# Fitting a helical minibinder to YbeY

How does a small protein hold a surface where greasy side chains lie among carboxylates? Burying the former is favorable, but taking water from the latter costs energy unless a polar partner replaces it. This is the problem posed by our site on the endoribonuclease YbeY from Acinetobacter baumannii.

Target sequence: MKISLSLQQDFQSPELELKRAQLKKIIETTLRHVGYKEDCEIGIACVDLEESHQLNLQYREKDKPTNALSFPSDIPEEVLPMLDALPLGDLVICIPVVLQEALEQKKTAQNHFAHLLVHGVLHLLGYDHETSDEDAEEMEGLEIEILAKLNIANPYQE

The starting binder has 65 residues and two helices: MKNPLVERLISQFNALDRILEKLEKKMKDDPEYIEAKDLEDYNLVVEVREEIKEKIDALVEKYEQ

Predicted structure:
Amino acid sequence: MKISLSLQQDFQSPELELKRAQLKKIIETTLRHVGYKEDCEIGIACVDLEESHQLNLQYREKDKPTNALSFPSDIPEEVLPMLDALPLGDLVICIPVVLQEALEQKKTAQNHFAHLLVHGVLHLLGYDHETSDEDAEEMEGLEIEILAKLNIANPYQE
Amino acid sequence: MKNPLVERLISQFNALDRILEKLEKKMKDDPEYIEAKDLEDYNLVVEVREEIKEKIDALVEKYEQ
């Protein structure tokens, strides 16, 4: 499986060093866990509070920053076989919110970011935690299992 | 100004454009082997590319106002 990662770091913090190889490992572990074996493309943009706020307002109608936004590919299913790699879409991750949440939840910034990345990839694949309690439990269960493969503790028990 | 969503849509537009180039080359180089599915695929990709271009144009205009 080849993962083409487009990483745009409009905001960086010394408290959270992001390495391409580690991000690709997290993404690959997530994809393999749910049965994907195909080559994939994914974009990750690391942004500040203002950019997160603007995007969250524009696309979700929420007037505040948020930790992560998922933007699935607009390519219809009929076109996907013609592409060399599956376009999963893009994740926009607000680094200041990640750092604040990690502090509040007593987690390392790296582990909290990894959880949000797993969560975002599952969203790009069509999993949803907002439609029912059963869907939220399924998605959380996947996250726990995937993070365990990455040697990261269950984020929902701490 | 680099809006990551505009950049994503531009990347998708370019990927679709590459598919069209491949299909056009096939039709030009091997016209005797053009199948009905090749024409259906071509028309579908043209339609999707136009939809993505409309989304790009709408986002660019909104940021300019």
């Amino acid at each position: 499986m080849k993962i083409s990662l487009s990483l745009q770091q409009d905001f960086q913090s010394p408290e959270l060093e992001l390495k391409r190889a580690q991000l690709k490992k997290i993404i690959e572990t997530t994809l393999r866990h749910v049965g994907y074996k195909e080559d994939c493309e994914i974009g990750i943009a690391c942004v500040d509070l203002e950019e997160s706020h603007q995007l969250n307002l524009q696309y979700r109608e929420k007037d505040k920053p948020t930790n992560a936004l998922s933007f699935p590919s607009d390519i219809p299913e009929e076109v996907l076989p013609m592409l060399d790699a599956l376009p999963l879409g893009d994740l926009v991750i607000c680094i200041p919110v990640v750092l604040q949440e990690a502090l509040e939840q007593k987690k390392t910034a790296q582990n909290h970011f990894a959880h949000l990345l797993v969560h975002g990839v599952l969203h790009l694949l069509g999993y949803d935690h907002e439609t029912s309690d059963e869907d939220a439990e399924e998605m959380e269960g996947l996250e726990i299992e995937i993070l365990a493969k990455l040697n990261i503790a269950n984020p929902y028990q701490e | 100004m680099k809006n990551p969503l505009v950049e994503r849509l531009i990347s998708q537009f370019n990927a679709l454009d590459r598919i069209l180039e491949k299909l056009e080359k096939k039709m030009k180089d091997d016209p005797e082997y053009i199948e009905a599915k090749d024409l259906e695929d071509y028309n579908l990709v043209v339609e999707v590319r136009e939809e993505i271009k409309e989304k790009i144009d709408a986002l660019v205009e909104k940021y300019e106002q």

All structures and effects here come from computation, not experiment. Each variant is built on and compared with the parent, the best design so far. Mutations always refer to the binder.

## The start of helix 1 and sites along helix 2

Q: What does P4I do, near the start of helix 1?

A: Predicted affinity rises, and this variant becomes the parent. Proline lies against target A45; isoleucine keeps that contact and reaches target V92 too. The larger side chain probably covers more of this nonpolar strand surface. Binder Q12 also gains a hydrogen bond to the backbone of target D74, while binder L16 leaves target I75.

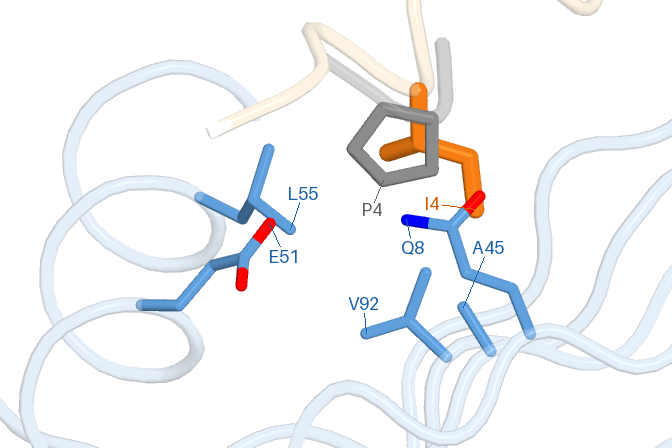
P4I near target A45 and V92, with the old side chain gray, the new one orange and target residues blue. Dashes in these pictures mark polar contacts in a single prediction; the text follows the consensus of the predictions, so the two can differ.

Q: What about R8Q in helix 1 together with L44A in helix 2?

A: Predicted affinity falls. Arginine hydrogen-bonds to the backbone of target F71 and P72 and forms salt bridges with target D74 and D90; neutral glutamine merely rests against D90. Alanine gives up leucine's contact with target E78 and only grazes V79. Either loss could be responsible.

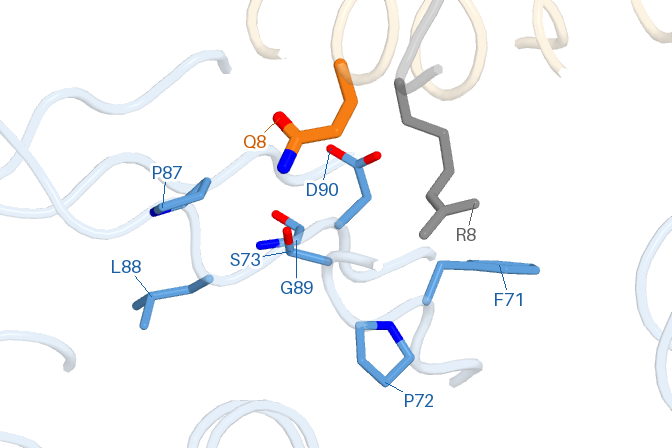
R8Q beside target F71, P72 and D90.

Q: And if L5A is paired with R8N, both in helix 1?

A: Predicted affinity holds level, so the parent stays. Alanine retains target F71 and trades target L55 for Y59. Asparagine loses the salt bridges but hydrogen-bonds to target D90 and the F71 backbone. A positive charge at binder position 8 is evidently dispensable in this combination.

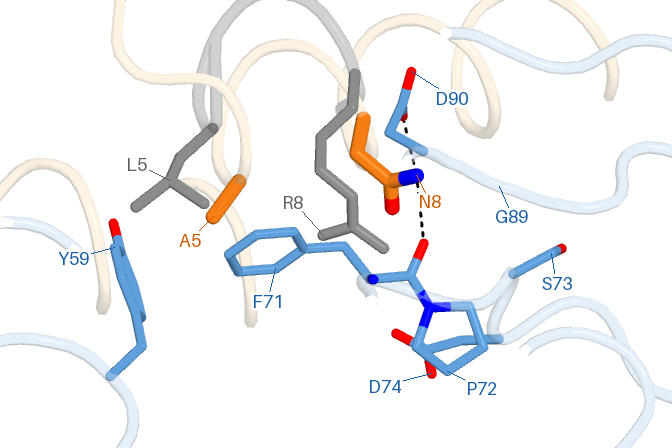
R8N and L5A with target Y59, F71 and D90.

Q: How does Y63P fare at the end of helix 2?

A: It lowers predicted affinity. Tyrosine only brushes target Q58 in this parent, and proline has no lasting contact. So small a loss hardly explains the result; proline, which lacks a backbone NH, may also disturb the end of the helix.

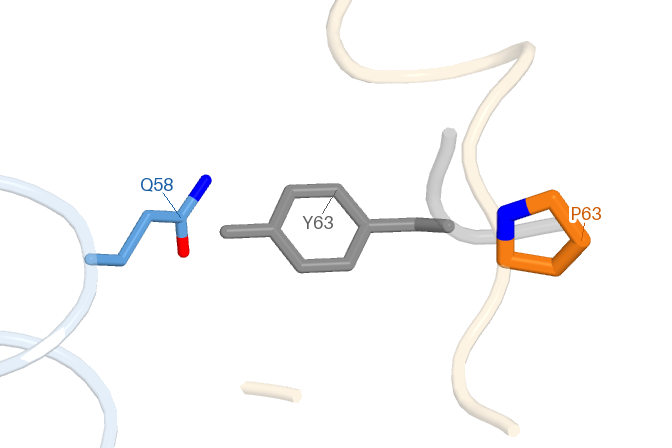
Y63P near target Q58.

Q: What follows from L44S alone, in helix 2?

A: Predicted affinity drops. Leucine rests on E78 and V79 in a target helix, whereas serine keeps neither contact. A short, polar side chain seems unable to span the gap.

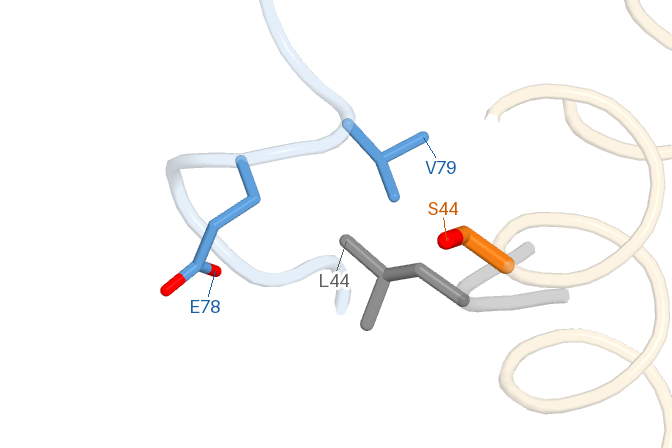
L44S opposite target E78 and V79.

## Along the face of helix 1

Q: Does swapping isomers with I19L matter?

A: Yes, predicted affinity rises, giving a new parent. Both side chains touch target M82 and L83, so the partners do not explain the gain. Leucine may fit better or simply favor the helix more. Nearby, binder L16 regains target I75, while binder V45 loses target M82.

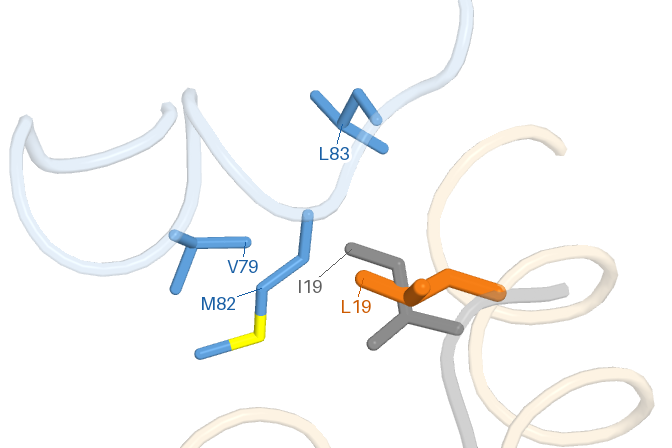
I19L beside target M82 and L83.

Q: What does L5N do near the start of this helix?

A: Predicted affinity falls. Asparagine hydrogen-bonds to target Y59 but abandons leucine's contacts with target L55 and F71, and binder R8 loses its bond to the target P72 backbone. Since alanine kept F71 and was tolerated alongside R8N, nonpolar character may matter more here than size.

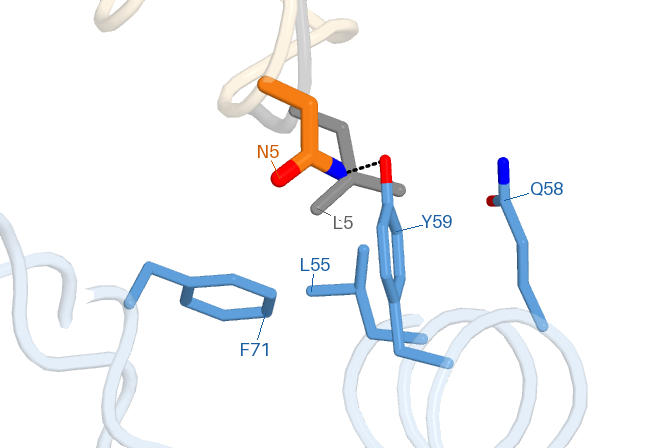
L5N among target L55, Y59 and F71.

Q: What happens with A15K in helix 1 plus V48A in helix 2?

A: Predicted affinity climbs, and both mutations are carried forward. At position 15, alanine scarcely reaches target L83; lysine lays its hydrocarbon stem against it and forms a salt bridge with target E41. Position 48 still touches target P76. The new charge pair is an attractive explanation, but other contacts shift too, and neither mutation is tested alone.

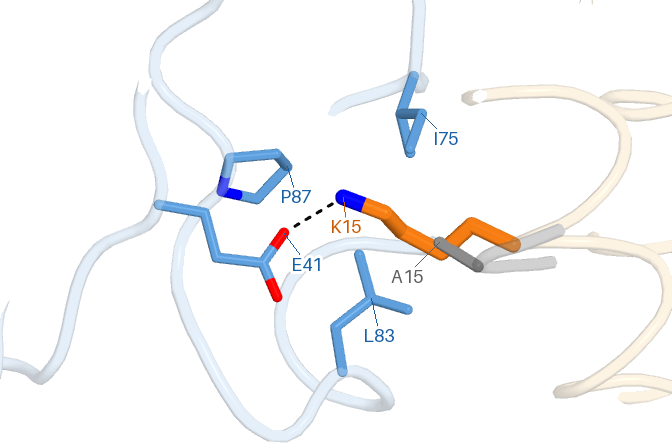
A15K with target E41 and L83.

Q: How does the pair R8H and L16V compare?

A: Predicted affinity declines. Histidine hydrogen-bonds to target D90 and the P72 backbone, but lacks arginine's salt bridges and its bond to the target F71 backbone. Valine, like leucine, touches target I75. Binder Q12 also rearranges, losing a bond to target D74. Given the asparagine variant, lost charge is unlikely to be the whole story.

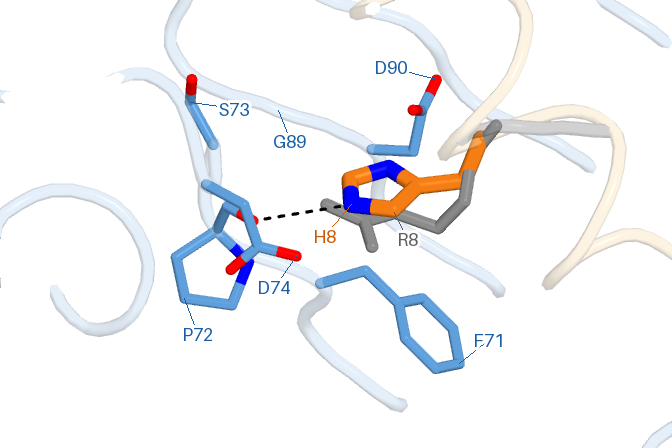
R8H beside target F71, P72 and D90.

Q: Farther along helix 1, what is the effect of L23F?

A: Predicted affinity is about the same, and leucine stays. Phenylalanine reaches target M82, where leucine has no persistent partner. An added contact need not bring a gain.

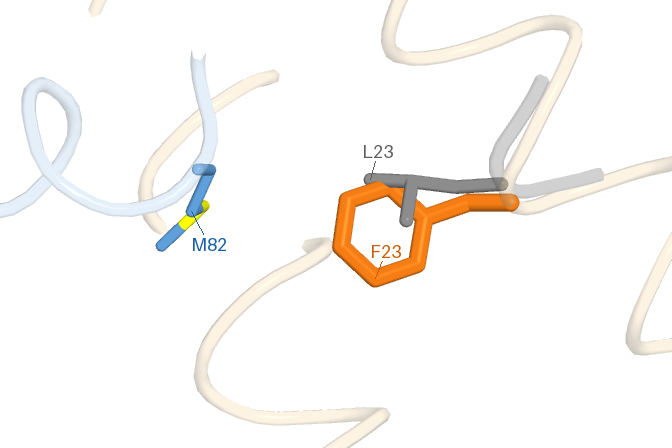
L23F near target M82.

Q: And M27F, another turn along?

A: Again predicted affinity barely moves. Neither side chain makes steady contact with YbeY, so the ring apparently has nothing to hold. Binder Q12 picks up target I75 without clear benefit.

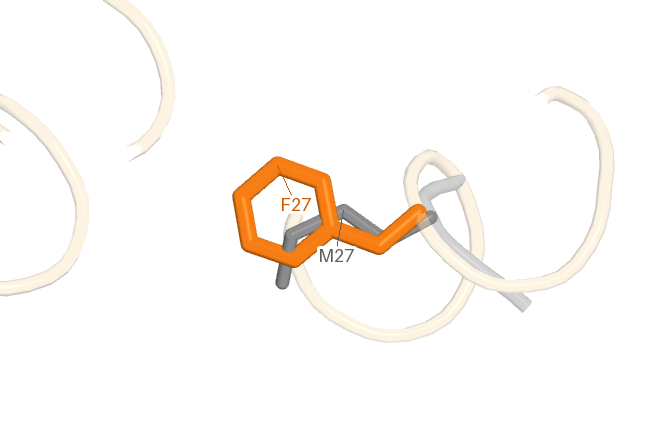
M27F, with no target residue close enough to draw.

## Across both helices

Q: What comes of V45A in helix 2?

A: Predicted affinity is essentially unchanged, so the parent keeps valine. Valine contacts target V79 and M82, while alanine only skims V79. That packing seems to contribute little on balance.

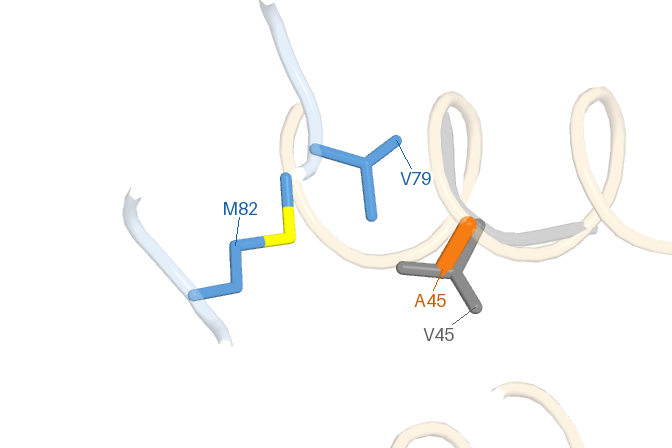
V45A opposite target V79 and M82.

Q: What if Q12K in helix 1 is combined with Y63S in helix 2?

A: Predicted affinity falls sharply. Glutamine hydrogen-bonds to both the backbone and side chain of target D74; lysine instead pairs with target D90. Binder R8 loses its bonds to the backbone of target F71 and P72, perhaps displaced by the new charge. Serine also forfeits tyrosine's hydrogen bond and packing with target Q58, so the blame cannot be apportioned.

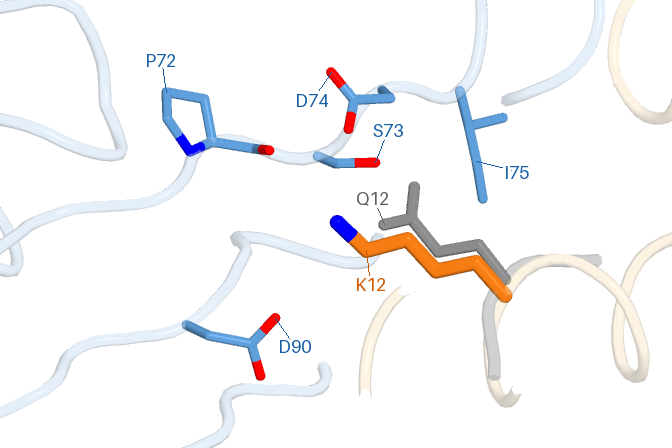
Q12K among target P72, D74 and D90.

Q: How do K2R in the opening loop and K15I in helix 1 fare together?

A: They leave predicted affinity where it was, and neither is kept. Arginine loses a faint contact with target Q8. Isoleucine gives up the salt bridge to target E41, but retains target L83 and adds I75. Nonpolar packing may substitute for the charge pair.

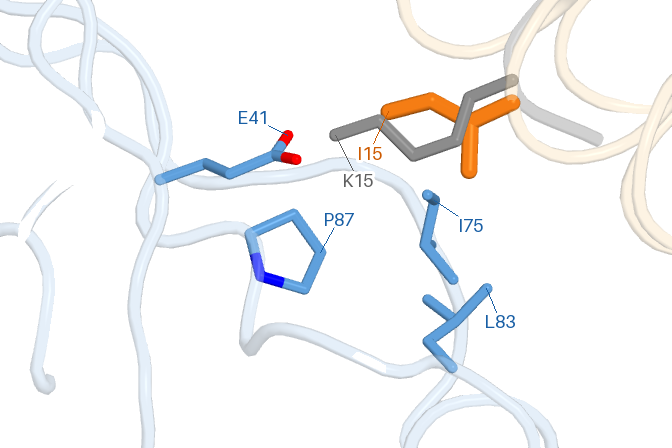
K15I with target E41, I75 and L83.

Q: What about L9Y with Q12L, both in helix 1?

A: Predicted affinity falls steeply. Tyrosine loses leucine's contact with target D74. At position 12, leucine lies against target S73 and I75 but cannot make glutamine's hydrogen bonds. Binder R8 loses its salt bridge to D74 too. Stripping this aspartate of partners plausibly explains the drop, although binder I4 and L5 also slip off target L55.

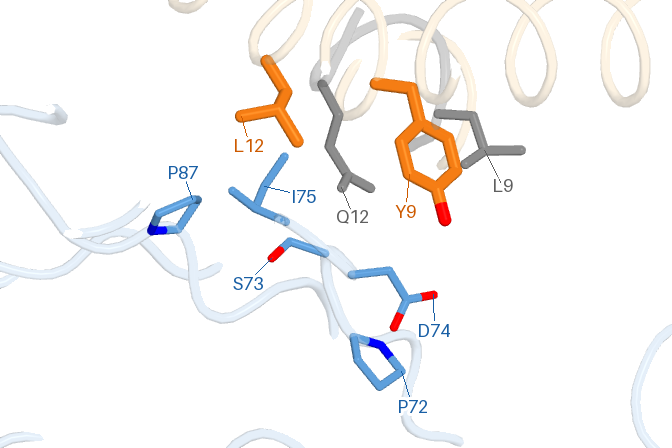
Q12L and L9Y around target S73, D74 and I75.

Q: What does a charge do in helix 2, with L44K?

A: Predicted affinity stays roughly level, and leucine is retained. Lysine packs against target E78 and M82 just as leucine does in this parent, with no salt bridge. Set beside serine, this suggests that the position needs a long carbon chain and tolerates a charged tip.

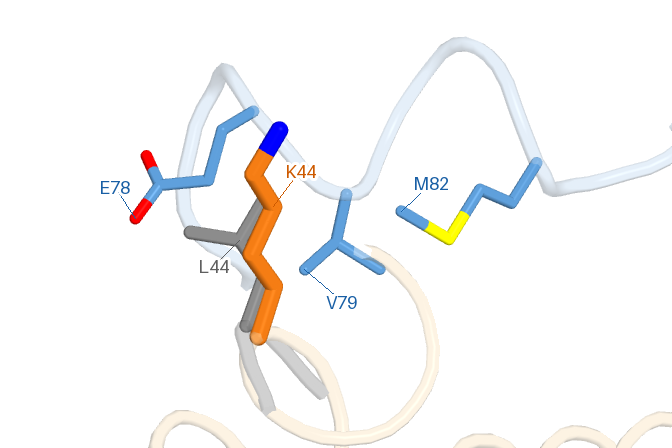
L44K beside target E78 and M82.

Q: What results from V45A together with Y63L, both in helix 2?

A: Predicted affinity rises, and both enter the parent. Alanine again loses target M82 and only grazes V79. Leucine packs against target Q58 without tyrosine's hydrogen bond. Because V45A alone was neutral on the same parent, Y63L probably supplies the gain, alone or in concert with it. The contacts do not show why; leucine's preference for helices may help.

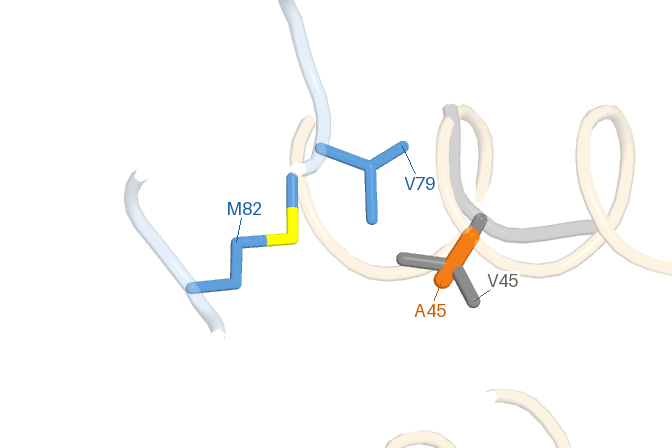
V45A near target V79 and M82.

Q: What does D30E do in the loop between the helices?

A: Predicted affinity shows no real change, and aspartate stays. Neither residue holds a contact with the target, and the charge is the same.

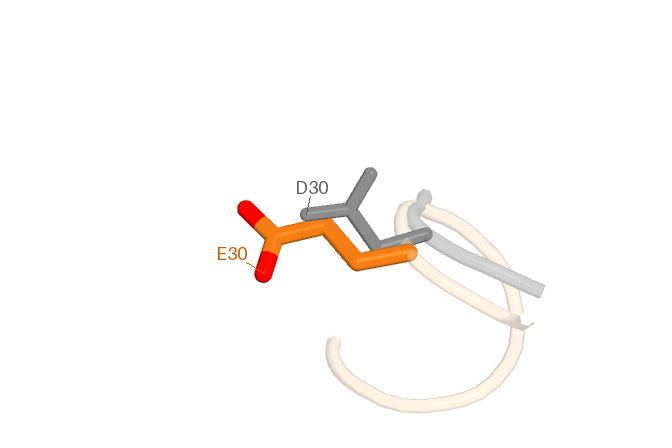
D30E, with no target residue near enough to draw.

## What YbeY wants from a binder

The best design carries P4I, A15K, I19L, V45A, V48A and Y63L. Its modelled interface is confident, and its predicted affinity is far above that of the start.

Final sequence: MKNILVERLISQFNKLDRLLEKLEKKMKDDPEYIEAKDLEDYNLAVEAREEIKEKIDALVEKLEQ

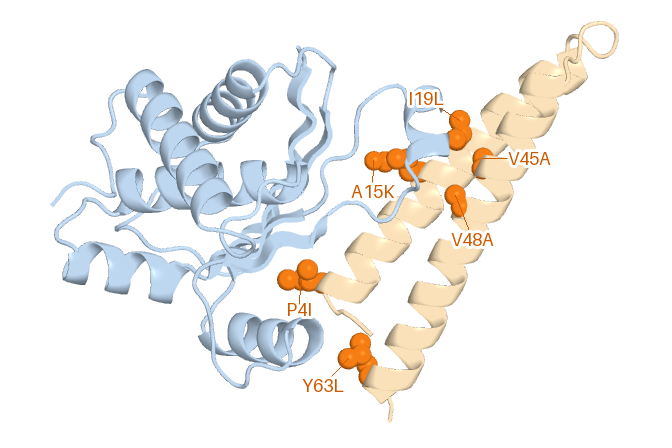
The final complex, with the target pale blue, the binder pale orange and side chains that differ from the start as orange spheres.

The predictions favor a polar center with nonpolar packing on either side. At the center, binder R8 and Q12 hydrogen-bond to the target backbone from F71 to D74, and R8 pairs with target D74 and D90. Binder L9, I52 and K55 also gather around D74. Glutamine is the safest choice at position 12, though its replacements are tested only in pairs; asparagine can stand in at position 8 alongside L5A.

On one side, the models favor nonpolar residues at binder positions 4 and 5, which end up against target E51, L55 and F71, and leucine at 63 against target Q58. On the other, they favor leucine at binder position 19 and a long side chain at 44, both against target M82. Lysine or isoleucine at binder position 15 covers target L83, and alanine suffices at 45 and 48.

Aromatic rings at binder positions 23 and 27 and a longer acid at 30 offer no predicted gain. The predictions argue against short polar residues at 5 or 44, proline at 63, and changes that strip target D74 of its hydrogen-bond partners.